The starting design is an antibody Fv set against a BEN domain-containing protein from hard ticks (Ixodidae), with loops from both VH and VL spread over a patch of strand and helix. All the structures and binding effects described here are computed, and none has been measured.

Target sequence: MQVHLGSDIHIPADKWQRLIDEPKDTLFVRKAAKAIWGLQNLYNRSITGTACRRYLYKGGGPGTSVKKALTPTKLQALKSAFEQHLEKYPSKVQNTKRRSNVNRYLADMLKVLKR

Starting design: VH: EVQLQESGPSLVKPSQTLSLTCSVTGDSGSRLFLSWIRKFPGNKLEYMGYIFPGGTTNYHPSLKSRISITRDTSKNQYYLQLNSVTTEDTATYYCASFNLDVWGAGTTVTVSS VL: DIVLTQSPATLSVTPGDSVSLSCRASQSVRDYLHWYQQKSHESPRLLIKYASTLESGIPSRFSGSGSGTDFTLSINSVETEDFGMYFCQQRLSSPWTFGGGTKLEIK

Here is the predicted structure of the unmutated complex.
């Protein structure tokens, strides 16, 4: 059984069950990203796609010159999933602030996966 | 805190369409994954299906030809339609969260001529 | 479909007794097995998720064990409010299915 997150993006229902039971914002975002992209597809990615000027000038090798953006439909699916998390786990922090942190949590996770 | 309440007719005639509403109140809004479950006489529970906030659905295979789960985001309401009912569809109907950790009070529907 | 067989169908006990309710799956559901209580005129209430994790707000006298195909719900020192129906549910394989229930009643 698959859970559809919109735009034909889906994850296995067993993974969604565990995911939606995660109360912490940062951990939810990390687990959701792994479920939506797969760990292998998160290496050498950035949210918007950026080139590191230093790597370009050094004649940078494959994977060190340009970071490919996260797939926009998958990013939207993650943000849609995060809305479910917000509804389940109210917080003293306003939801607008919590939403604004999603890209930061993703960026931090992608940085740790950097090779 | 999320609260769920089912509403609709308590009596439906065979061959007609059963239509139920789930109203959502509390801290969360119209963006829940919402499930429909029914309990038959004799204490048998059946998971009927769910709807994702983007409008996609998943249905029990035995019901797929007759069931429709929809929503109205402006009203925080979810709807169950079950077409061509028979007396075998007599049950108490519940709406619930996806992981079934929050349930509505239930509404009993009798299908009888 | 994965069939969940609950036994016994009815269990008659005196308050203070300790009891175990069985749920057997026709094929492995790993730990995607959940337990619900339903009292007369109430909606079901989640007790145990993922075979052994106690849901928030559920008294510690409830516990769950098992994995794969054999699962047990245990109630240590049954209280008068515990009488009612108990259902297991699997959510690993579609369609998601419930057991037939065990009625816990006063002796």
């Amino acid at each position: 059984m698959q859970v559809h997150l919109g735009s034909d993006i889906h994850i296995p229902a067993d993974k969604w069950q565990r995911l939606i039971d995660e109360p912490k914002d940062t951990l939810f975002v990390r687990k959701a990203a792994k479920a939506i992209w797969g760990l292998q597809n998160l290496y050498n990615r950035s949210i918007t796609g950026t080139a590191c000027r230093r790597y370009l000038y050094k004649g940078g090798g494959p994977g060190t010159s340009v970071k490919k953006a996260l797939t926009p439909t998958k990013l939207q699916a993650l943000k849609s999933a995060f809305e479910q998390h917000l509804e389940k786990y109210p917080s003293k922090v306003q939801n607008t602030k919590r939403r604004s942190n999603v890209n930061r949590y993703l960026a931090d996770m992608l940085k740790v996966l950097k090779r | 805190e999320v609260q769920l309440q089912e509403s609709g007719p308590s009596l439906v005639k065979p061959s007609q369409t059963l239509s139920l509403t789930c109203s959502v109140t509390g801290d969360s809004g119209s963006r829940l994954f919402l499930s429909w479950i029914r309990k038959f006489p004799g204490n048998k529970l059946e998971y009927m299906g769910y709807i994702f906030p983007g409008g996609t659905t998943n249905y029990h295979p035995s019901l797929k030809s007759r069931i429709s789960i929809t929503r109205d985001t402006s009203k925080n309401q979810y709807y169950l339609q079950l077409n061509s009912v028979t007396t075998e569809d007599t049950a108490t109907y519940y709406c619930a969260s996806f992981n079934l950790d929050v349930w509505g009070a239930g509404t009993t529907v009798t299908v009888s001529s | 479909d994965i069939v969940l067989t609950q036994s016994p169908a009815t269990l008659s006990v005196t308050p203070g007794d300790s009891v175990s309710l069985s749920c057997r799956a026709s094929q492995s559901v790993r730990d995607y097995l959940h337990w619900y209580q339903q009292k007369s005129h109430e909606s079901p209430r989640l007790l145990i998720k993922y075979a052994s994790t106690l849901e928030s707000g559920i008294p510690s006298r409830f516990s769950g064990s098992g994995s794969g195909t054999d699962f047990t719900l245990s109630i240590n020192s049954v209280e008068t409010e515990d009488f009612g129906m108990y259902f297991c549910q699997q959510r690993l394989s579609s369609p998601w299915t419930f057991g037939g229930g065990t009625k816990l009643e006063i002796k």

Numbering runs sequentially along each chain. Antibody residues are marked VH or VL, and unmarked residues belong to the target. VH CDR2 lies along the N-terminal stretch from Met1 to Leu5, while VH CDR1 reaches the helix bearing Glu83, Gln84 and Glu87. VH CDR3 and the VL loops surround another helix, which presents Asp14, Trp16, Gln17, Arg18 and Asp21. Each round mutates the reference, meaning the best design up to that point, and is compared with it.

The first round makes VH Asn99Phe, and predicted affinity falls sharply. In the reference, this CDR3 asparagine rests against Gln17 and hydrogen-bonds to its backbone and to Asp21. The mutant cannot be placed reliably, so its contacts are unknown. A phenyl ring cannot make those bonds, which probably accounts for some of the loss.

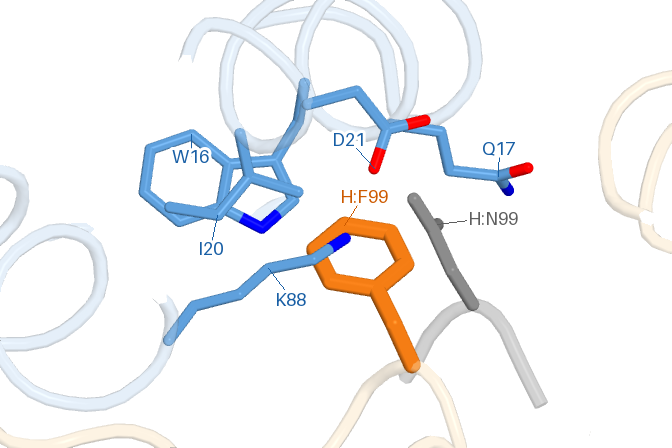
VH Asn99Phe near Gln17 and Asp21, with the old side chain gray, the new one orange and target residues blue. Throughout, dashed lines are the polar contacts of just the one model drawn; only those that persist from model to model count as bonds in the text.

With VH Leu32Pro + VH Phe98Ala, computed binding goes down. VH Leu32 in CDR1 bonds to Glu87 through its backbone, and VH Phe98 in CDR3 leans on Trp16 and Gln17. Proline has no backbone NH to donate and alanine gives up the ring, so either could be responsible. No dependable pose emerges.

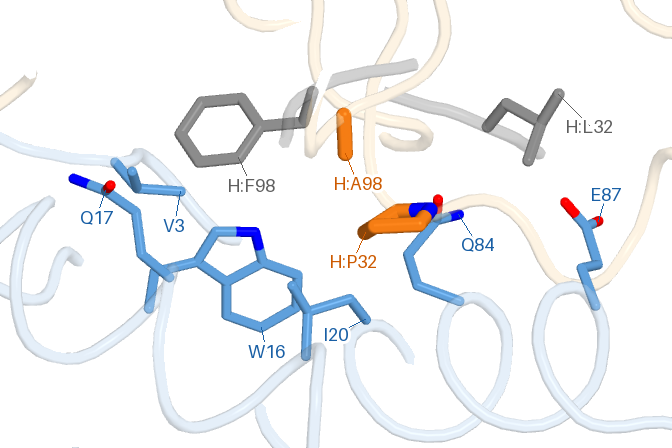
VH Leu32Pro + VH Phe98Ala laid onto the earlier pose, with Trp16, Gln17 and Glu87.

VH Thr56Tyr + VL Asp31Ser is much less likely to bind, by the model. The CDR2 threonine touches His4, and the CDR1 aspartate forms a salt bridge with Arg18. The mutant's placement is uncertain, and the cost of losing that charge cannot be separated from the cost of adding bulk beside His4.

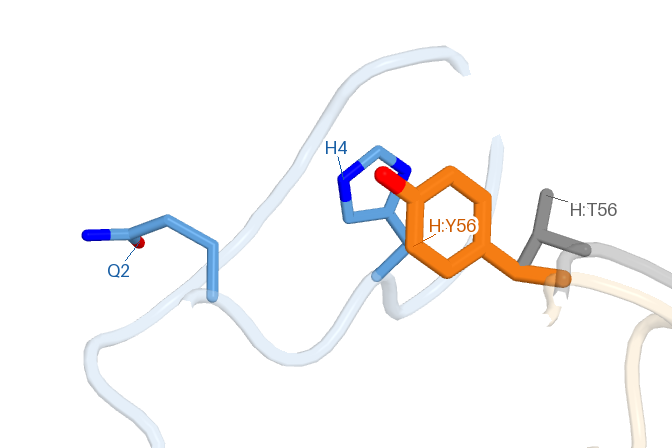
VH Thr56Tyr laid onto the earlier pose, beside Gln2 and His4.

Next, VH Gly29Ile + VL Tyr50His underperforms badly in silico. The CDR1 glycine only grazes Glu87, whereas VL Tyr50 in CDR2 lies against Gln17 and Arg18 and hydrogen-bonds to their backbone and to Asp21. Histidine may be too short for that job, though isoleucine could also strain the VH loop. The model settles on no pose.

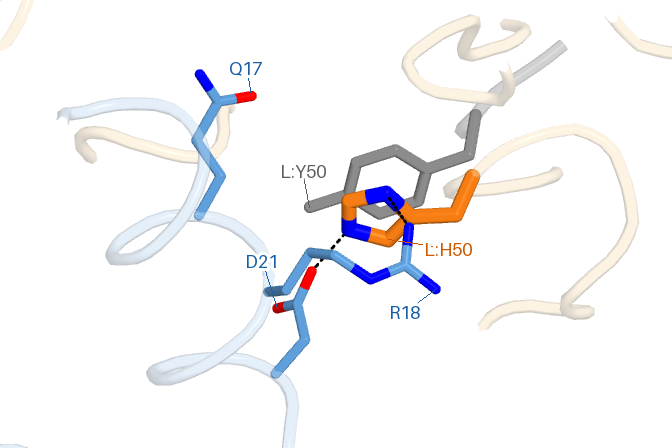
VL Tyr50His with Gln17, Arg18 and Asp21.

For VH Gly26Ser + VL Ser94Ala, predicted affinity rises. The CDR1 glycine has no steady contact, but serine brings a hydroxyl that bonds to Glu87. VH Ser28 gains a bond to the same glutamate and VH Leu32 moves against it, while VH Arg31 loses its packing there and VH Thr56 leaves His4. In VL CDR3, alanine touches Met1 as serine did. Added hydrogen bonding to Glu87 is a plausible cause, although neither mutation is tested alone. This design becomes the reference.

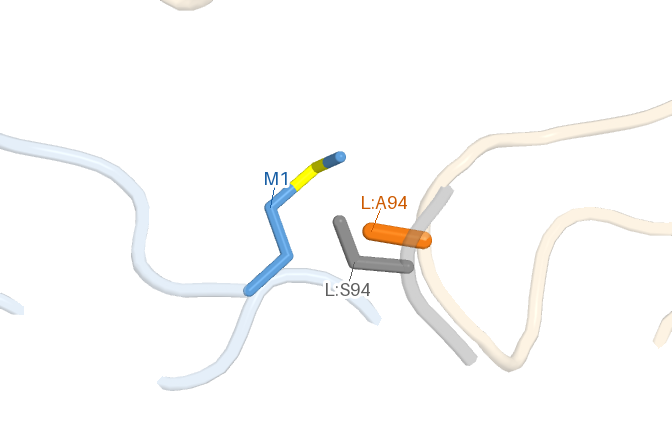
VL Ser94Ala beside Met1.

After VH Asp101Glu, predicted affinity is lower. Both acids at this CDR3 position form a salt bridge with Lys88 and sit near the like charge of Asp21. However, VH Asn99 loses its packing and backbone bond with Gln17, even as VH Thr56 regains His4. The extra methylene appears to disturb the neighboring part of the loop.

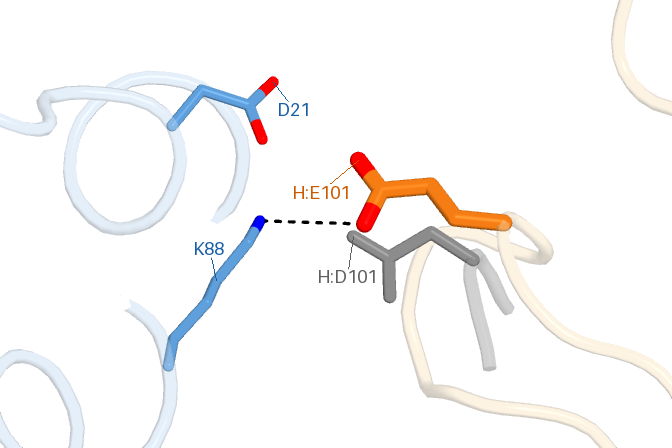
VH Asp101Glu with Asp21 and Lys88.

VH Arg31His + VL Lys49Tyr underperforms in silico. In the reference, the CDR1 arginine bonds to Gln84 through its backbone, and the framework lysine brushes Asp21. The mutant docks differently: histidine touches Met1 and pairs backbone to backbone with Gln2 and His4, while tyrosine meets Pro72 and Gln76. With the whole pose changed, these contacts say little about either mutation at the original site.

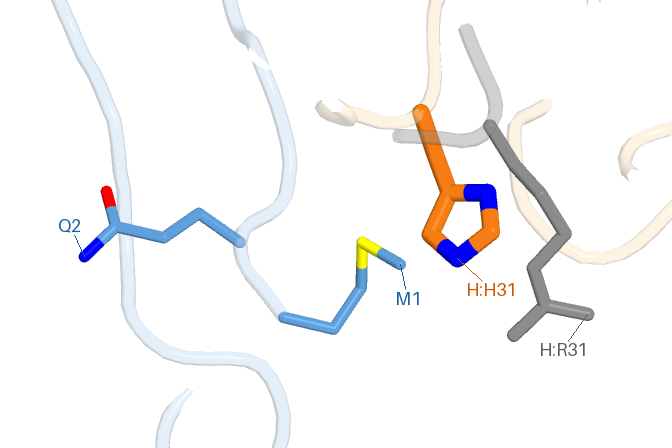
VH Arg31His near Met1 and Gln2, with the old binder laid onto the new pose.

Computed binding goes up with VH Ser30Val + VH Phe33Tyr, both in CDR1. Valine touches Glu87 as serine did. Tyrosine keeps the ring's place against Val3, Trp16 and Gln84 and adds a hydrogen bond to the His4 backbone. Elsewhere, VH Phe98 gains contact with Gln17, VL Tyr50 shifts its packing from Gln17 to Asp21, and VH Leu32 and VH Pro53 lose their packing on Glu87 and Gln84, respectively. A new bond with the ring contacts intact is an appealing explanation, but valine may contribute too. Both mutations join the reference.

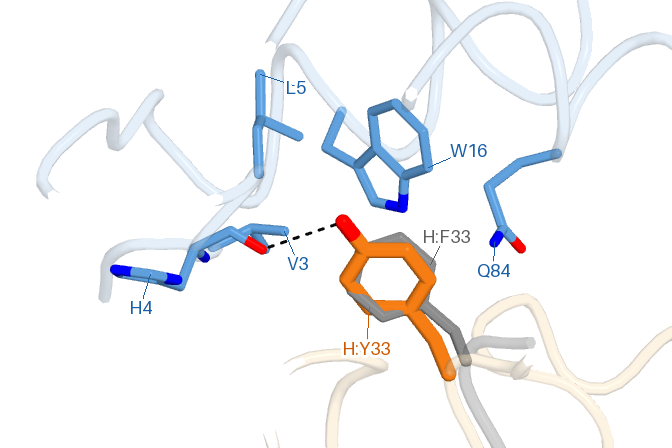
VH Phe33Tyr with Val3, His4, Trp16 and Gln84.

VH Tyr33Pro + VL Arg91Ile sends predicted affinity far down, and the complex can no longer be modelled with confidence. Proline removes the ring and hydroxyl just described. VL Arg91 in CDR3 lies against Gln17 and bonds to it through both backbone and side chain, and isoleucine has no polar group to replace the side-chain bond. Either loss could matter.

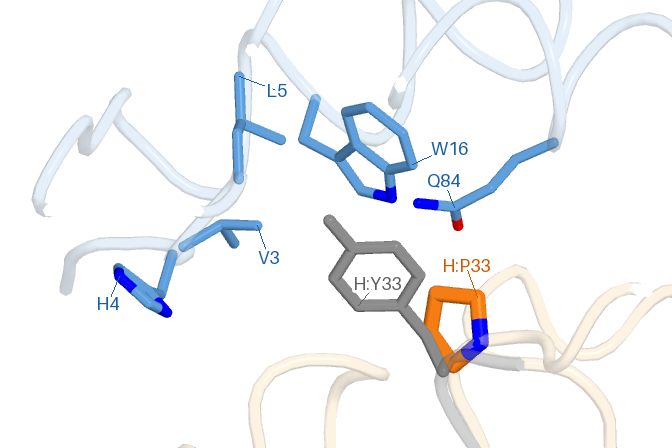
VH Tyr33Pro with Val3, His4, Trp16 and Gln84.

Predicted affinity is much lower for VH Phe98Tyr + VH Asn99Ser. Tyrosine stays against Trp16 and Gln17 but loses the phenylalanine's contact with Val3. Serine bonds to Asp21 and Lys88 but lets go of Gln17. VH Tyr50 also leaves Met1, while VH Ser26 recovers a bond to Glu87 that had lapsed. The new polar contacts seem a poor trade for CDR3's hold on Val3 and Gln17.

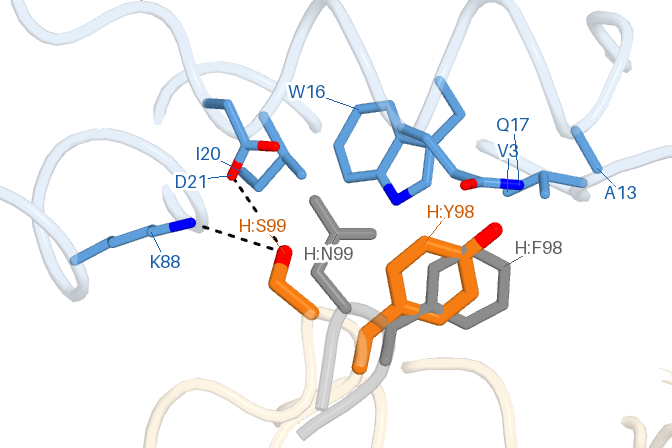
VH Phe98Tyr + VH Asn99Ser with Val3, Trp16, Gln17, Asp21 and Lys88.

VH Asp27His + VH Asp101Glu is far less likely to bind, by the model. The CDR1 aspartate only skims Glu87, and histidine finds no steady partner. Glutamate again keeps the Lys88 salt bridge, and again CDR3 loses contact with Gln17, this time at VH Phe98. VH Asn58 gains Met1. The direction matches the earlier glutamate result, but these modest changes do not explain the size of the drop.

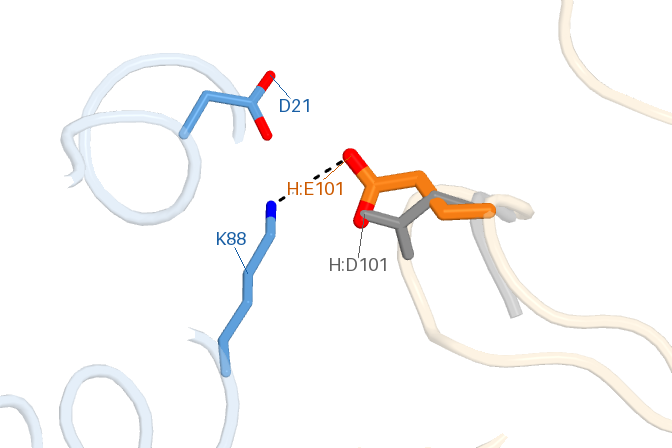
VH Asp101Glu between Asp21 and Lys88.

On its own, VL Tyr50Arg makes computed binding go down steeply. The tyrosine lies against Arg18 and Asp21 and bonds to Asp21 and the helix backbone. Arginine might seem a good partner for Asp21, but it discards the ring and brings a positive charge near Arg18. The model offers no trustworthy pose in which to check either effect.

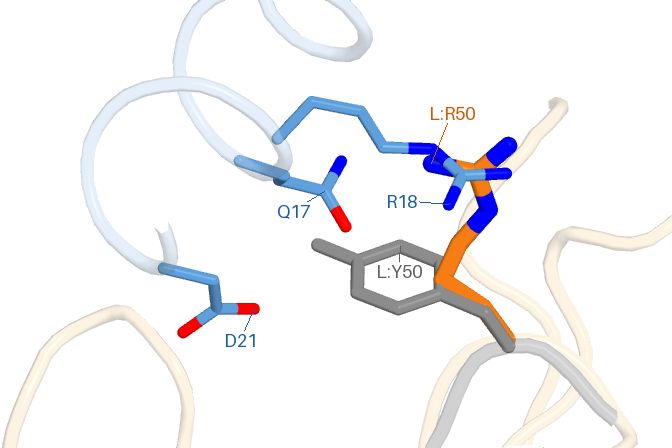
VL Tyr50Arg laid onto the earlier pose, with Gln17, Arg18 and Asp21.

With VH Tyr33Phe + VH Phe52Leu, predicted affinity falls. Phenylalanine retains the contacts with Val3, Trp16 and Gln84 but cannot bond to the His4 backbone. In CDR2, leucine keeps the old ring's contact with His4 and adds Val3. Since packing survives at both positions, the missing hydroxyl is the likelier cause, though the pair cannot prove it.

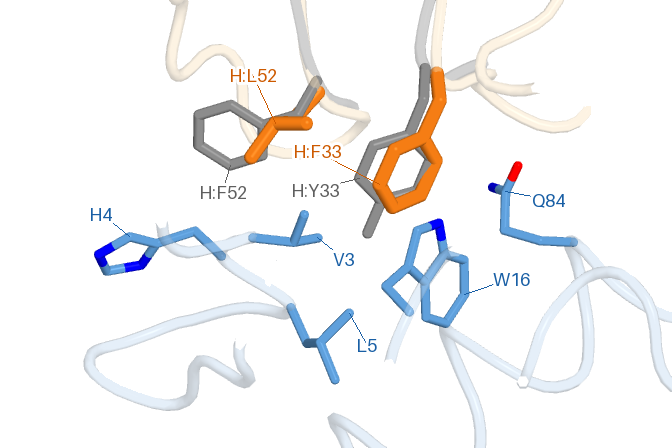
VH Tyr33Phe + VH Phe52Leu with Val3, His4, Trp16 and Gln84.

VL Tyr32Leu + VL Tyr50Leu underperforms by a wide margin in silico. VL Tyr32 in CDR1 covers Asp14, Gln17 and Arg18 and bonds to the Asp14 backbone, while VL Tyr50 continues along the helix to Asp21. Leucines keep hydrophobic bulk but lack flat faces and hydroxyls, which probably suits this charged surface poorly. Their actual contacts remain unresolved.

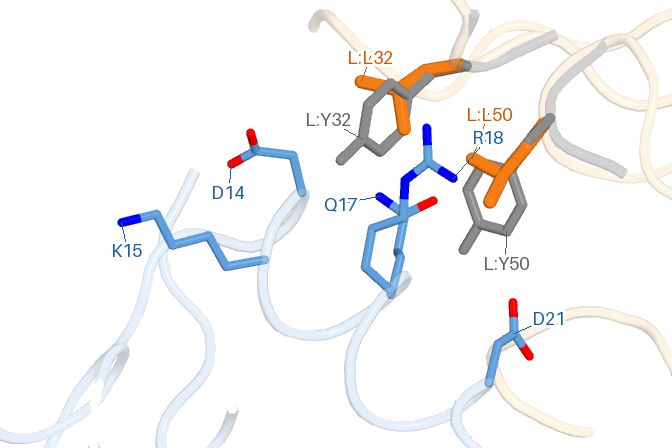
VL Tyr32Leu + VL Tyr50Leu laid onto the earlier pose, with Asp14, Gln17, Arg18 and Asp21.

The single mutation VH Phe52Ser outperforms the reference in silico. Phenylalanine presses against His4, whereas serine hardly reaches it. Nearby, VH Thr56 now meets His4, and VH Asn58 takes over from VH Tyr50 at Met1. The smaller side chain may let CDR2 settle more comfortably along the strand, so giving up a direct contact need not be costly. Serine is kept in the new reference.

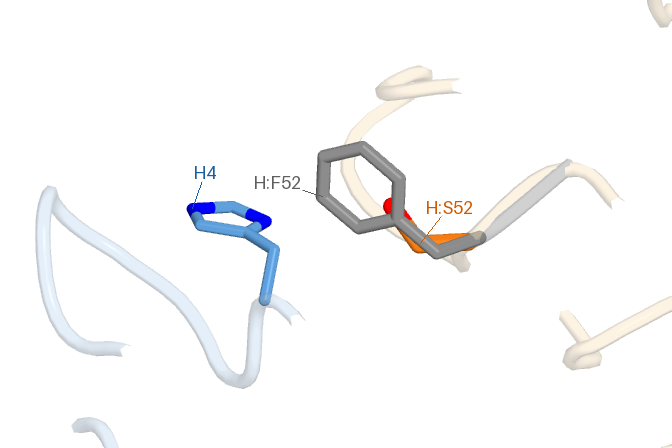
VH Phe52Ser beside His4.

VH Tyr33Phe + VH Asn99Leu is less likely to bind, by the model. The bond to the His4 backbone disappears again. Leucine touches Gln17 and Ile20 but cannot make asparagine's bonds to the Gln17 backbone and Asp21. VH Phe98 loses Gln17 and VH Asn58 loses Met1, while VL Lys49 gains a salt bridge with Asp21. The new contacts apparently fall short of replacing the lost ones.

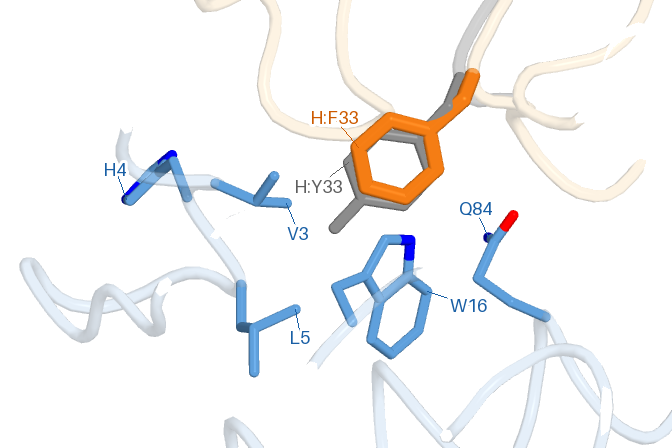
VH Tyr33Phe with Val3, His4, Trp16 and Gln84.

For VH Phe98Tyr + VL Tyr50Pro, predicted affinity falls a long way. The first mutation adds a hydroxyl to a ring seated against Val3, Trp16 and Gln17. The second removes the side chain spanning Gln17, Arg18 and Asp21 and constrains the backbone. With no reliable pose, the loss cannot be divided between them.

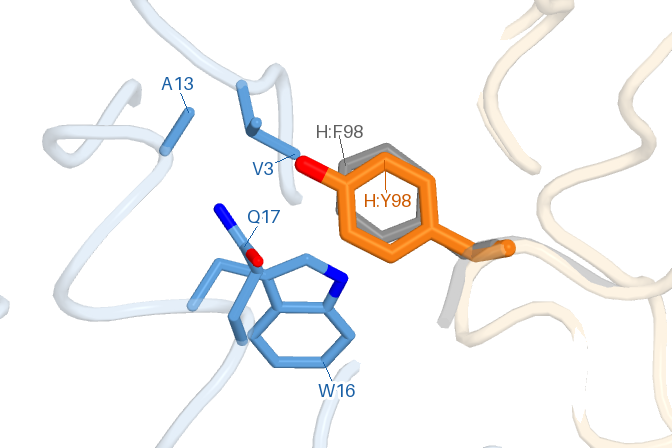
VH Phe98Tyr laid onto the earlier pose, with Val3, Trp16 and Gln17.

VL Tyr50Ala leaves computed binding far lower, and the pose is again uncertain. Alanine is too small to cover Arg18 and Asp21 or to replace the side chain's hydrogen bonds. Because it adds neither bulk nor charge, the result suggests that the tyrosine itself is needed, a reading that also fits the histidine, arginine, leucine and proline variants.

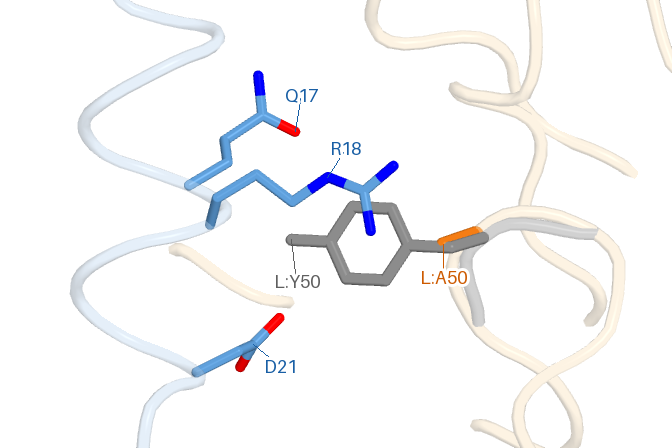
VL Tyr50Ala laid onto the earlier pose, with Gln17, Arg18 and Asp21.

The best design overall is the reference reached with VH Phe52Ser. It carries VH Gly26Ser + VH Ser30Val + VH Phe33Tyr + VH Phe52Ser + VL Ser94Ala. Its predicted affinity is much higher than the starting design's, and its interface is modelled with confidence.

Final design: VH: EVQLQESGPSLVKPSQTLSLTCSVTSDSGVRLYLSWIRKFPGNKLEYMGYISPGGTTNYHPSLKSRISITRDTSKNQYYLQLNSVTTEDTATYYCASFNLDVWGAGTTVTVSS VL: DIVLTQSPATLSVTPGDSVSLSCRASQSVRDYLHWYQQKSHESPRLLIKYASTLESGIPSRFSGSGSGTDFTLSINSVETEDFGMYFCQQRLSAPWTFGGGTKLEIK

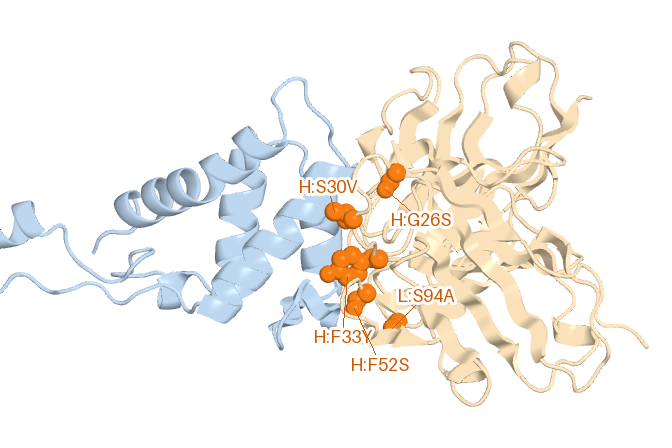
The final complex, with the target pale blue, the binder pale orange and side chains that differ from the start as orange spheres.

The predictions favor a binder that holds the helix from Asp14 to Asp21 with aromatic rings and well-placed hydrogen bonds. The clearest preferences are tyrosine at VL 50, asparagine at VH 99, and aspartate over glutamate at VH 101 opposite Lys88, each supported by a single mutation. VL Tyr32 and VL Arg91 complete the hold on this helix, with salt bridges from VL Arg30 to Asp14 and from VL Asp31 to Arg18, although none of these is tested alone.

Around Val3 and Trp16, paired mutations point to phenylalanine at VH 98 and tyrosine at VH 33, whose hydroxyl reaches the His4 backbone. Beside His4, the model prefers a small serine to phenylalanine at VH 52. Glu87 appears to welcome hydroxyl donors from VH CDR1, with VH Ser28 supplying the bond in the final design. The predictions weigh against removing the rings that face the target, exchanging hydrogen-bonding side chains around Gln17 and Asp21 for hydrophobic ones, and lengthening the acid in VH CDR3.